# A Helical Minibinder on an SH2 Domain: Mutations and Their Predicted Effects

## The surface and the starting design

The surface covered by the binder is a mixed one: an exposed β-strand edge, a pair of arginines, and a broad greasy area formed by aromatic and aliphatic side chains. It belongs to an SH2 domain-containing protein from jawed vertebrates. SH2 domains are best known for recognizing phosphotyrosine in other proteins.

Target sequence: SPIASALPLCGTKELVLTWFVETQASLILHDGRFPTWFHGFISRQEAEDQLRDKTLGNFLIRLSEKAFGYILSYK

Starting binder sequence: MDFGEKDIPFPFYKNKENEKKAAIKIFKAIEEALEKILEEAKKNGLDTEQVKEAIEFFKRMKKAYEEELENE

The two are predicted to dock like this:
Amino acid sequence: SPIASALPLCGTKELVLTWFVETQASLILHDGRFPTWFHGFISRQEAEDQLRDKTLGNFLIRLSEKAFGYILSYK
Amino acid sequence: MDFGEKDIPFPFYKNKENEKKAAIKIFKAIEEALEKILEEAKKNGLDTEQVKEAIEFFKRMKKAYEEELENE
């Protein structure tokens, strides 16, 4: 049906999620849980907020909504 | 006071061998960045276990891709 094909296509975030699930997640998961330093999809602002009151040497790993890959956020 | 970020894009290639080679370089870059963070954590007296765990994880991902190239 043309109507079904006119629905919004997958966005870039959805493509990144698919890539992550299909190629990366099984390598990152431990006992069905992500490591505490892996935050998945959080924004730059959320990452900055979480690190605001931390000292140098604190970090997290997050996913980009715009490209396949990782973002290392740190103090 | 400062907040820093390092974008580490994961390339896509049609040639799977080249994709694996690029992934290996990316995981090595992540390791190197995390080792600098490890040094900062040590300087500031932080518990280093989480950063060491992250370093070990990316080393194992890199090794997994290296082994796949060897079994081509």
């Amino acid at each position: 049906s043309p109507i079904a094909s006119a629905l919004p296509l997958c966005g870039t975030k959805e493509l990144v999620l698919t890539w992550f699930v299909e190629t990366q997640a099984s390598l990152i998961l431990h006992d069905g849980r992500f490591p505490t330093w892996f935050h998945g999809f959080i924004s730059r602002q959320e990452a900055e907020d979480q690190l605001r009151d931390k000292t140098l040497g604190n970090f997290l790993i997050r996913l980009s909504e715009k490209a396949f890959g990782y973002i290392l956020s740190y103090k | 006071m400062d907040f820093g970020e390092k974008d580490i894009p994961f390339p896509f290639y049609k040639n799977k061998e080249n994709e694996k080679k690029a992934a290996i370089k990316i995981f090595k870059a992540i390791e190197e960045a995390l080792e600098k963070i490890l040094e900062e954590a040590k300087k500031n007296g932080l518990d280093t276990e989480q950063v060491k765990e992250a370093i070990e994880f990316f080393k194992r991902m890199k090794k997994a891709y290296e082994e796949e190239l060897e079994n081509e």

All structures here are modelled, and each outcome is a computed shift in binding, not a laboratory result.

In the starting design, a short N-terminal strand pairs with the target strand running through Tyr70, Leu72 and Tyr74. Binder Glu5 forms salt bridges with target Arg44 and Arg62, while binder Phe3 lies nearby against Arg44, Ala47, Glu48, Leu51 and Ser73. Binder Phe10 and Phe12 reach target Phe68. The first helix places Leu34 and Ile37 over target Phe59, and the second sets Ala54, Phe57 and Phe58 around target Trp37. This design is the first incumbent.

## Lysine in place of Phe27 and arginine in place of Tyr65

This variant puts lysine in place of Phe27 on the first helix and arginine in place of Tyr65 on the second. It is a poorer predicted binder, so the incumbent stays. Phe27 only grazes target Gln24 and Tyr70, and Lys27 keeps just the brush with Gln24. Tyr65 lightly meets Thr23 and Gln24; Arg65 lightly meets Thr23 and Leu27. Binder Glu40 gains a contact with Leu56. These small changes do not explain the loss.

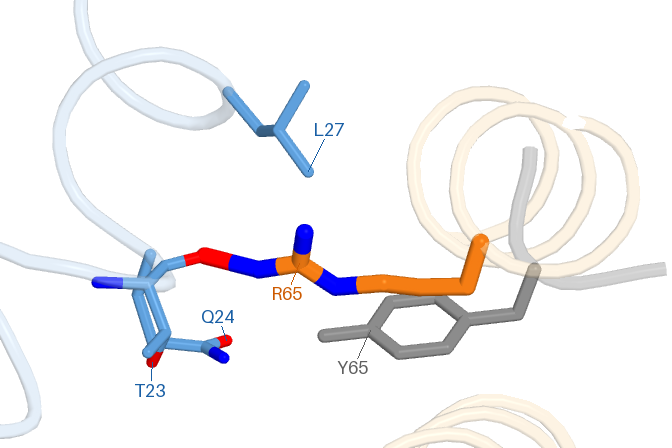
Arginine in place of binder Tyr65, with the old side chain in gray, the new one in orange, and target Thr23, Gln24 and Leu27 in blue. Only one of the repeated predictions is pictured each time, with dashes for its possible hydrogen bonds; the text goes by what most predictions agree on, which may be fewer bonds.

## Histidine in place of Lys6

Here histidine stands in place of Lys6 in the binder's strand. The modelled interaction gets stronger, and this variant becomes the incumbent. Lys6 contributes a backbone hydrogen bond with target Leu72 and no lasting side-chain contact. His6 keeps that bond and adds side-chain contact with Leu72 and Tyr74. A likely reason is that the flat, aromatic imidazole suits this partly greasy strand better than a long charged chain. Glu40 also gains contact with Leu56.

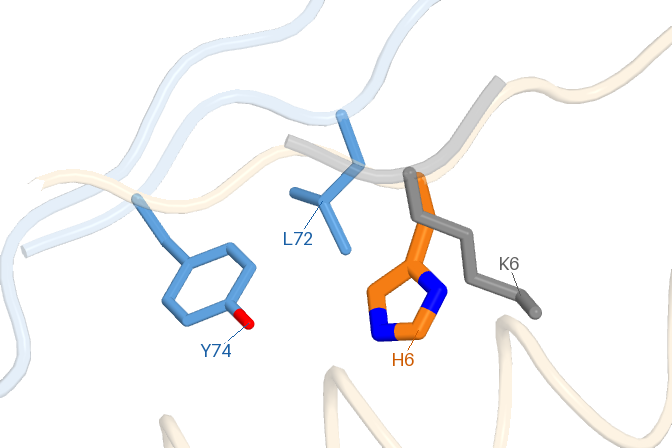
Histidine in place of binder Lys6, beside target Leu72 and Tyr74.

## Proline in place of Phe3 and asparagine in place of Pro11

This variant carries proline in place of Phe3 and asparagine in place of Pro11, in the loops on either side of the strand. Computed binding goes up by a large margin, and both mutations are carried forward. On its face the exchange looks costly: Phe3 gives up its whole contact patch, and Pro3 has no lasting contact. Asn11 gains only a contact with target Ala67.

The larger change is in the strand, whose pairing slides along the target. His6 now makes its backbone hydrogen bond with Tyr74, a role Gly4 held before. Asp7 forms salt bridges with Arg44 and Arg62, while Glu5 loses its bridge to Arg62 and its contact with Ile71 but touches Glu48. The gain may come from this new pairing, though the two mutations cannot be separated.

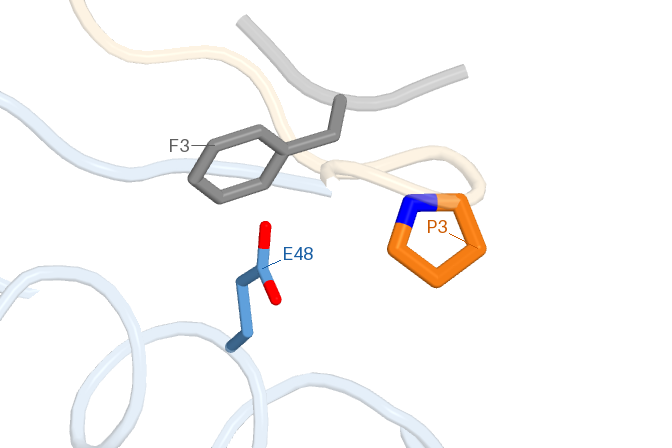
Proline in place of binder Phe3, with the old binder laid onto the new pose and target Glu48 shown.

## Proline in place of Asp7 and arginine in place of Glu40

The next variant has proline in place of Asp7 in the strand and arginine in place of Glu40 on the first helix. It is disfavored by the calculation, and the incumbent is kept. Asp7 bridges target Arg44 and Arg62, hydrogen-bonds to Ser73 and touches Ile71; Pro7 retains only Ile71. Arg40 holds on to Leu56 and Gly57, and adds Tyr74 and a side-chain hydrogen bond to the backbone of Lys75.

The binder also shifts, and the backbone bonds from His6 to Tyr74 and from Ile8 to Leu72 disappear. Losing a negative charge opposite two arginines is a plausible cause, one that the new contacts of Arg40 do not offset.

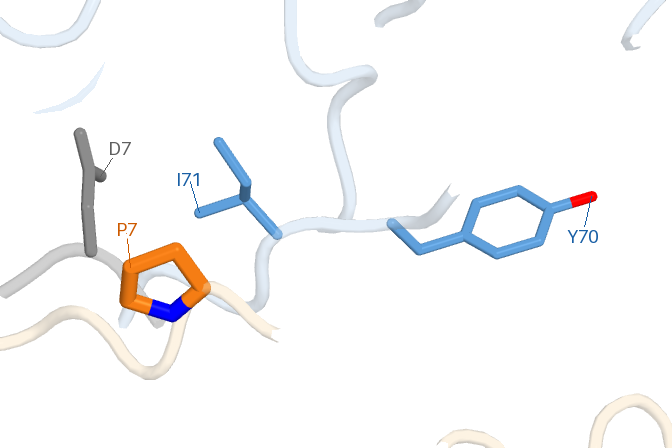
Proline in place of binder Asp7, with the old binder laid onto the new pose and target Tyr70 and Ile71 shown.

## Glutamine in place of Asp7 and glycine in place of Arg60

This variant sets glutamine in place of Asp7 and glycine in place of Arg60 on the second helix. The modelled interaction gets much weaker, and the incumbent stands. Gln7 keeps contact with target Ile71 but loses both salt bridges and the hydrogen bond to Ser73. Arg60, which only skims target Leu27 and His30, becomes a glycine that touches nothing.

The same two backbone bonds, from His6 and Ile8, are lost. New contacts from Met1 to Leu56 and from Pro3 to Glu48 and Leu51 do not compensate. Glutamine is polar but uncharged, so the missing charge is again a reasonable suspect, although the glycine may contribute.

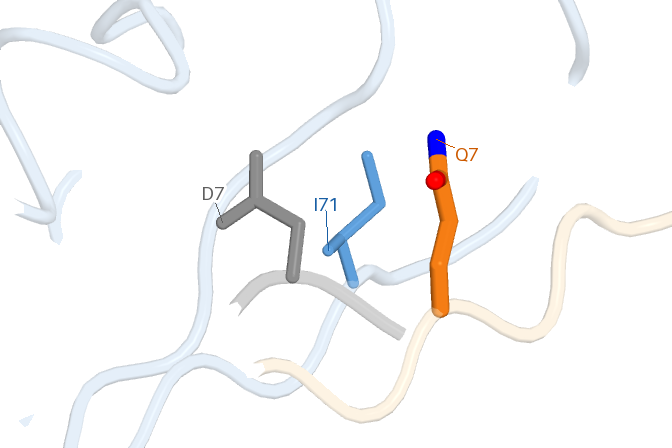
Glutamine in place of binder Asp7, with the old binder laid onto the new pose and target Ile71 shown.

## Aspartate in place of Asn11 and phenylalanine in place of Ile30

Aspartate in place of Asn11 is paired here with phenylalanine in place of Ile30 on the first helix. Computed binding goes down, and neither mutation is kept. Asp11 rests against target Ala67 just as Asn11 does. Phe30 keeps Tyr70 and spreads onto Ile61, Ile71 and Leu72. Elsewhere, Glu40 loses Gly57 and Asn44 loses Leu56. The wider reach of Phe30 would suggest a gain, so the contacts leave the result largely unexplained.

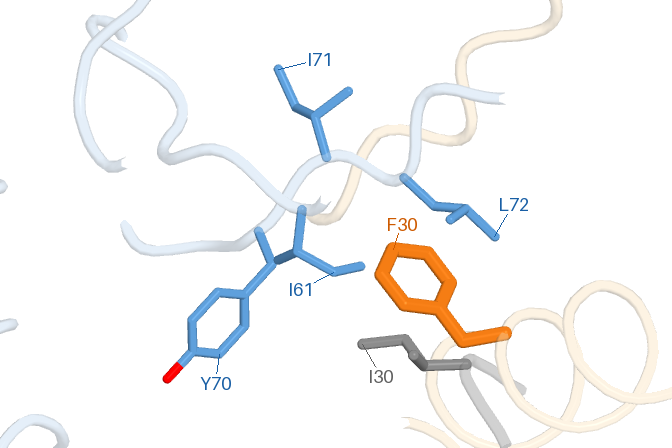
Phenylalanine in place of binder Ile30, near target Ile61, Tyr70, Ile71 and Leu72.

## Leucine in place of His6 and lysine in place of Asn44

In this variant leucine replaces His6, and lysine takes the place of Asn44 near the end of the first helix. It is a far poorer predicted binder, leaving the incumbent in place. His6 pairs with target Tyr74 through its backbone and touches it with its side chain; Leu6 does both with Leu72 instead. Asn44 makes a side-chain hydrogen bond to the backbone of Leu56, which Lys44 loses while still touching that residue.

The strand slides back toward its original pairing, with Glu5 bridging Arg44 and Arg62 in place of Asp7. Leucine cannot offer histidine's polar, aromatic ring, which may matter here, but the pair does not show which mutation does the damage.

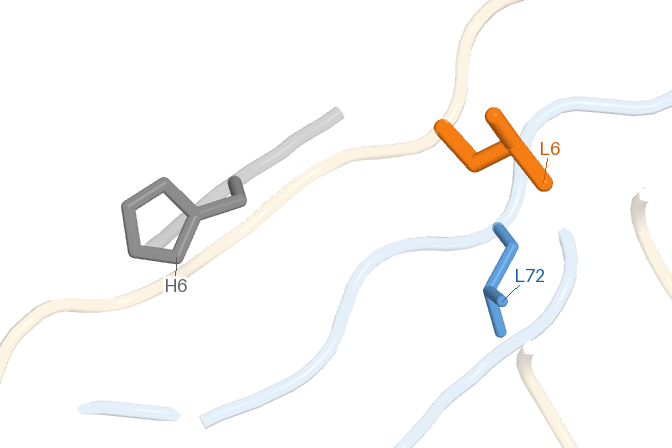
Leucine in place of binder His6, with the old binder laid onto the new pose and target Leu72 shown.

## Leucine in place of Phe12 and isoleucine in place of Tyr65

This variant has leucine in place of Phe12 in the loop after the strand and isoleucine in place of Tyr65. The calculation strongly disfavors it, and the incumbent remains. Phe12 lies against target Trp19, Phe68 and Gly69 and makes a backbone hydrogen bond with Phe68; Leu12 keeps none of this. Tyr65 loses its hydrogen bond to Gln24, since isoleucine has no polar group to make one.

The strand again slides back, with Glu5 taking over the arginines. The loss of an aromatic ring from an aromatic patch is a likely factor, though not an isolated one.

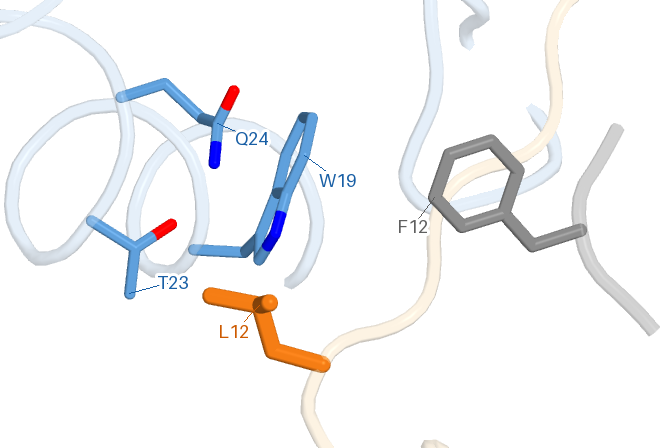
Leucine in place of binder Phe12, with the old binder laid onto the new pose and target Trp19, Thr23 and Gln24 shown.

## Aspartate in place of Glu40 and isoleucine in place of Ala41

Two neighbors on the first helix change together: aspartate in place of Glu40 and isoleucine in place of Ala41. The modelled interaction weakens, so the incumbent is retained. Glu40 touches target Leu56 and Gly57, whereas the shorter Asp40 reaches neither. Ile41 gains contact with Gly57, which Ala41 only grazes. Around them, Ile37 loses Phe59, and Asn44 loses both its contact and its hydrogen bond at Leu56. The shorter acid probably gives up reach, but the bulkier neighbor may also disturb this edge.

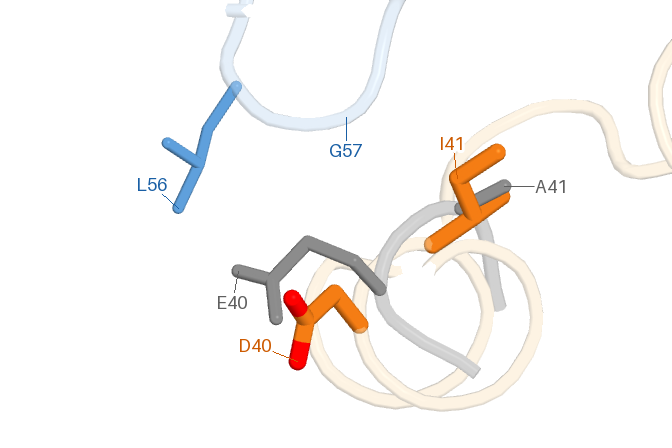
Aspartate in place of binder Glu40 and isoleucine in place of Ala41, beside target Leu56 and Gly57.

## Tyrosine in place of Phe10 and isoleucine in place of Phe58

Tyrosine in place of Phe10 and isoleucine in place of Phe58 make up this variant. Computed binding falls sharply, and the incumbent holds. Phe10 pairs with target Tyr70 through its backbone and rests on Leu72, while Phe58 covers Ile61 and Tyr70. For the variant, the model finds no dependable placement on the target, so there are no new contacts to compare. Replacing Phe58 removes an aromatic ring from the helix face, a possible cause that this pair cannot confirm.

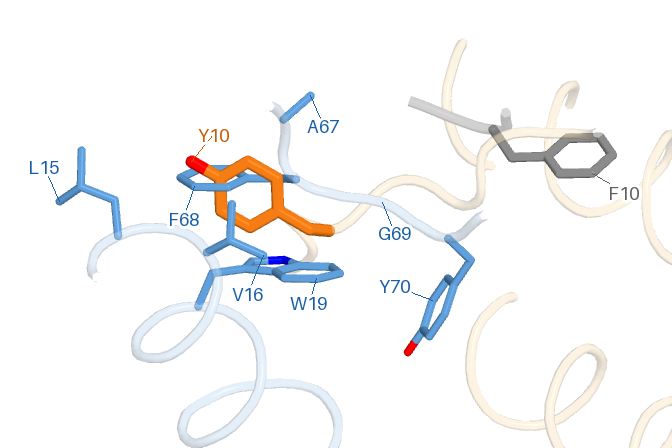
Tyrosine in place of binder Phe10, with the variant laid onto the earlier design's pose and target Leu15, Val16, Trp19, Ala67, Phe68, Gly69 and Tyr70 shown.

## Leucine in place of Ala54

This variant makes one mutation, leucine in place of Ala54 on the second helix. It is a much poorer predicted binder, and the incumbent is unchanged. Ala54 sits against target Trp37 and Phe59. With Leu54 the prediction no longer settles on a trustworthy binding arrangement. Because this mutation is alone, the loss belongs to it; the likeliest reason is size, with leucine too large for the space alanine occupies between helix and target.

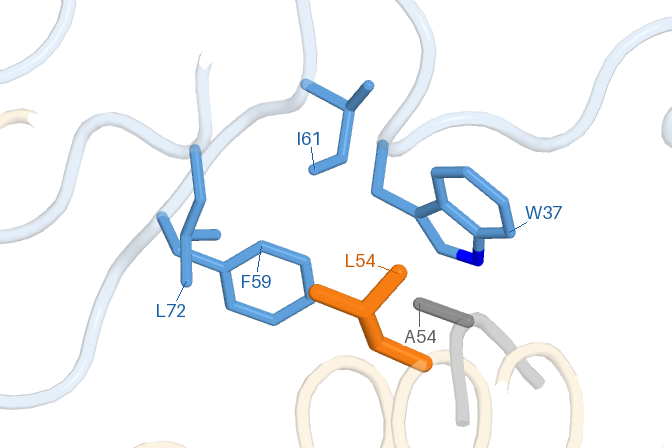
Leucine in place of binder Ala54, near target Trp37, Phe59, Ile61 and Leu72.

## Aspartate in place of Asn44

Aspartate in place of Asn44 is the only mutation here. The calculation disfavors it, and asparagine stays. Asn44 touches target Leu56 and hydrogen-bonds to its backbone; Asp44 loses that bond and merely skims the residue. Glu40 also loses Leu56 and Gly57, and Ile37 loses Phe59. New contacts on the second helix, including a hydrogen bond from Tyr65 to the backbone of Thr23, do not make up for this. A neutral amide appears to suit the spot better than a negative charge.

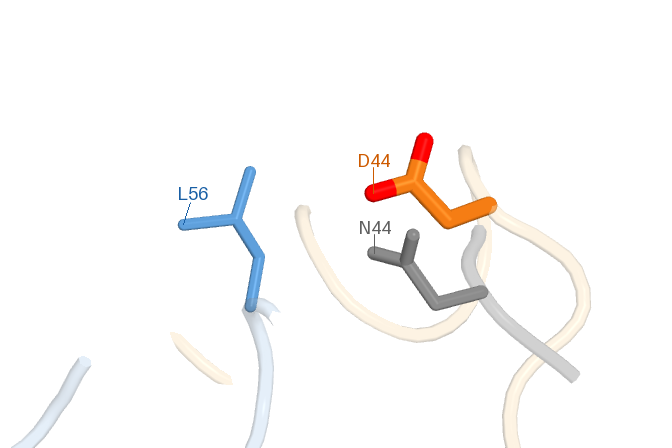
Aspartate in place of binder Asn44, beside target Leu56.

## Lysine in place of Met1

This variant has lysine in place of Met1 at the start of the chain. Computed binding is essentially unchanged, and the incumbent is kept. Neither Met1 nor Lys1 holds a lasting contact with the target, which fits the flat result.

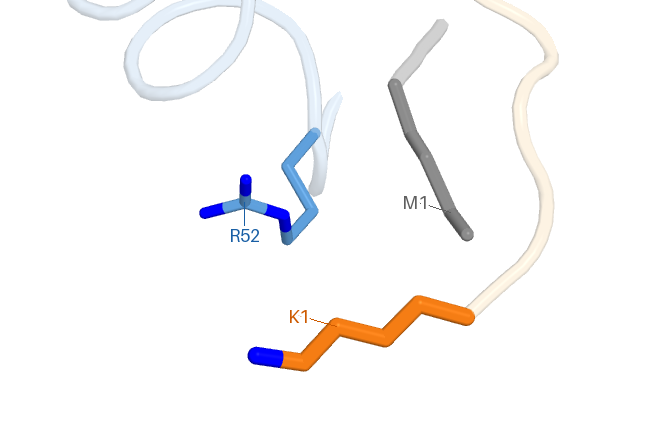
Lysine in place of binder Met1, with the old binder laid onto the new pose and target Arg52 shown.

## Glutamine in place of Met1 and leucine in place of Ala41

Glutamine in place of Met1 is combined with leucine in place of Ala41. The result is a poorer predicted binder, and the incumbent remains. Gln1, like Met1, makes no lasting contact. Leu41 gains target Gly57, but Glu40 loses it, Ile37 loses Phe59, and Asn44 loses its hydrogen bond to the backbone of Leu56. Added bulk at position 41 may crowd this edge and unsettle its neighbors.

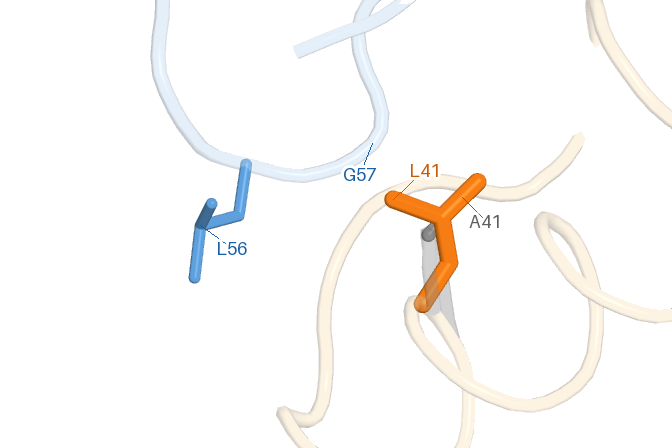
Leucine in place of binder Ala41, beside target Leu56 and Gly57.

## Tyrosine in place of Ile8 and leucine in place of Phe10

Here tyrosine replaces Ile8 and leucine replaces Phe10, both along the strand's outer stretch. The modelled interaction gets stronger, and the variant becomes the incumbent. Ile8 pairs with target Leu72 and touches Tyr74; Tyr8 pairs with Tyr70 through its backbone. Phe10 pairs with Tyr70 and rests on Leu72, whereas Leu10 pairs with Phe68 and nestles against Trp19, Phe68 and Gly69.

The strand returns to its original pairing: Gly4 bonds with Tyr74, and Glu5, not Asp7, serves the arginines. Pro3 now touches Glu48 and Leu51. Leucine's greasy contact with the Trp19 patch may help, but the two mutations share the credit.

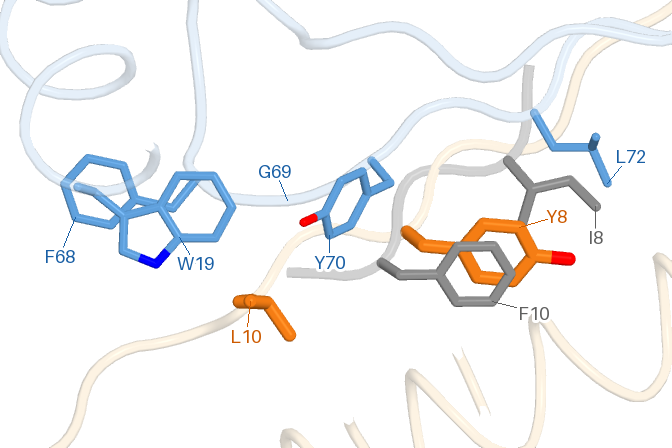
Leucine in place of binder Phe10 and tyrosine in place of Ile8, with the old binder laid onto the new pose and target Trp19, Phe68, Gly69, Tyr70 and Leu72 shown.

## Leucine in place of Tyr8 and asparagine in place of Ile37

This variant puts leucine in place of Tyr8 and asparagine in place of Ile37 on the first helix. Computed binding drops steeply, and the incumbent stays. Leu8 loses the backbone bond with target Tyr70. Ile37 covers Gly57, Phe59, Leu72 and Tyr74, but Asn37 keeps only Gly57. Leu10 also loses Trp19 and its backbone bond with Phe68. A polar amide in a greasy patch is a likely contributor, with the change at position 8 possibly adding to it.

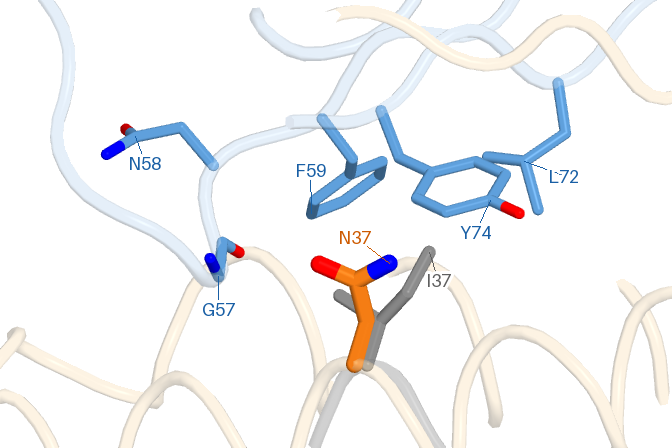
Asparagine in place of binder Ile37, near target Gly57, Asn58, Phe59, Leu72 and Tyr74.

## The final design

The overall best is the variant with Tyr8 and Leu10, which also carries Pro3, His6 and Asn11. It is predicted to bind far better than the starting design.

Final binder sequence: MDPGEHDYPLNFYKNKENEKKAAIKIFKAIEEALEKILEEAKKNGLDTEQVKEAIEFFKRMKKAYEEELENE

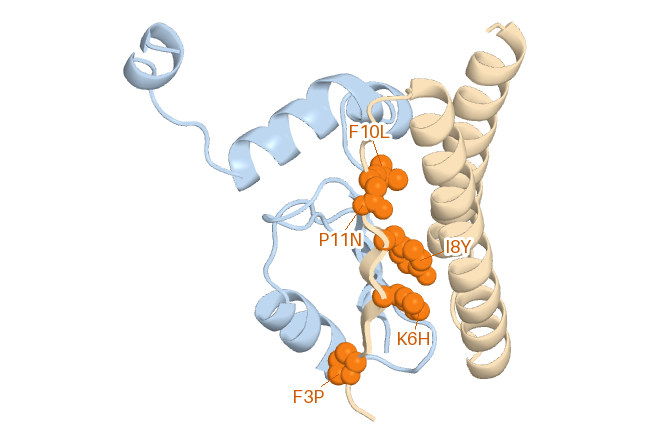
The whole final complex, with the target in pale blue, the binder in pale orange, and the side chains that differ from the start as orange spheres.

## What this target wants from a binder

The predictions favor a strand that pairs with the target edge from Phe68 to Tyr74 and sets an acid opposite Arg44 and Arg62. Glu5 fills that role in the final pairing and Asp7 in the shifted one, where both uncharged replacements accompany losses. Histidine at position 6 is supported on its own against lysine; leucine there fares badly, but only alongside another mutation. Tyr8 and Leu10 are favored as a pair, as are Pro3 and Asn11.

On the helices, the modelled interface favors a greasy Ile37 over target Phe59, Leu72 and Tyr74, and a small Ala54 against Trp37 and Phe59. Asn44 is best left neutral and able to hydrogen-bond near Leu56. Aromatic side chains at positions 12 and 58 look valuable, though each was changed only in company.

The predictions advise against bulk at position 54 and, less certainly, at 41, and against a polar side chain at 37. More contact is not a reliable guide: Phe30 touches more of the target in a variant that scores as weaker, and losing Phe3's contacts accompanies a large gain. Position 1 appears free to vary, at least to lysine.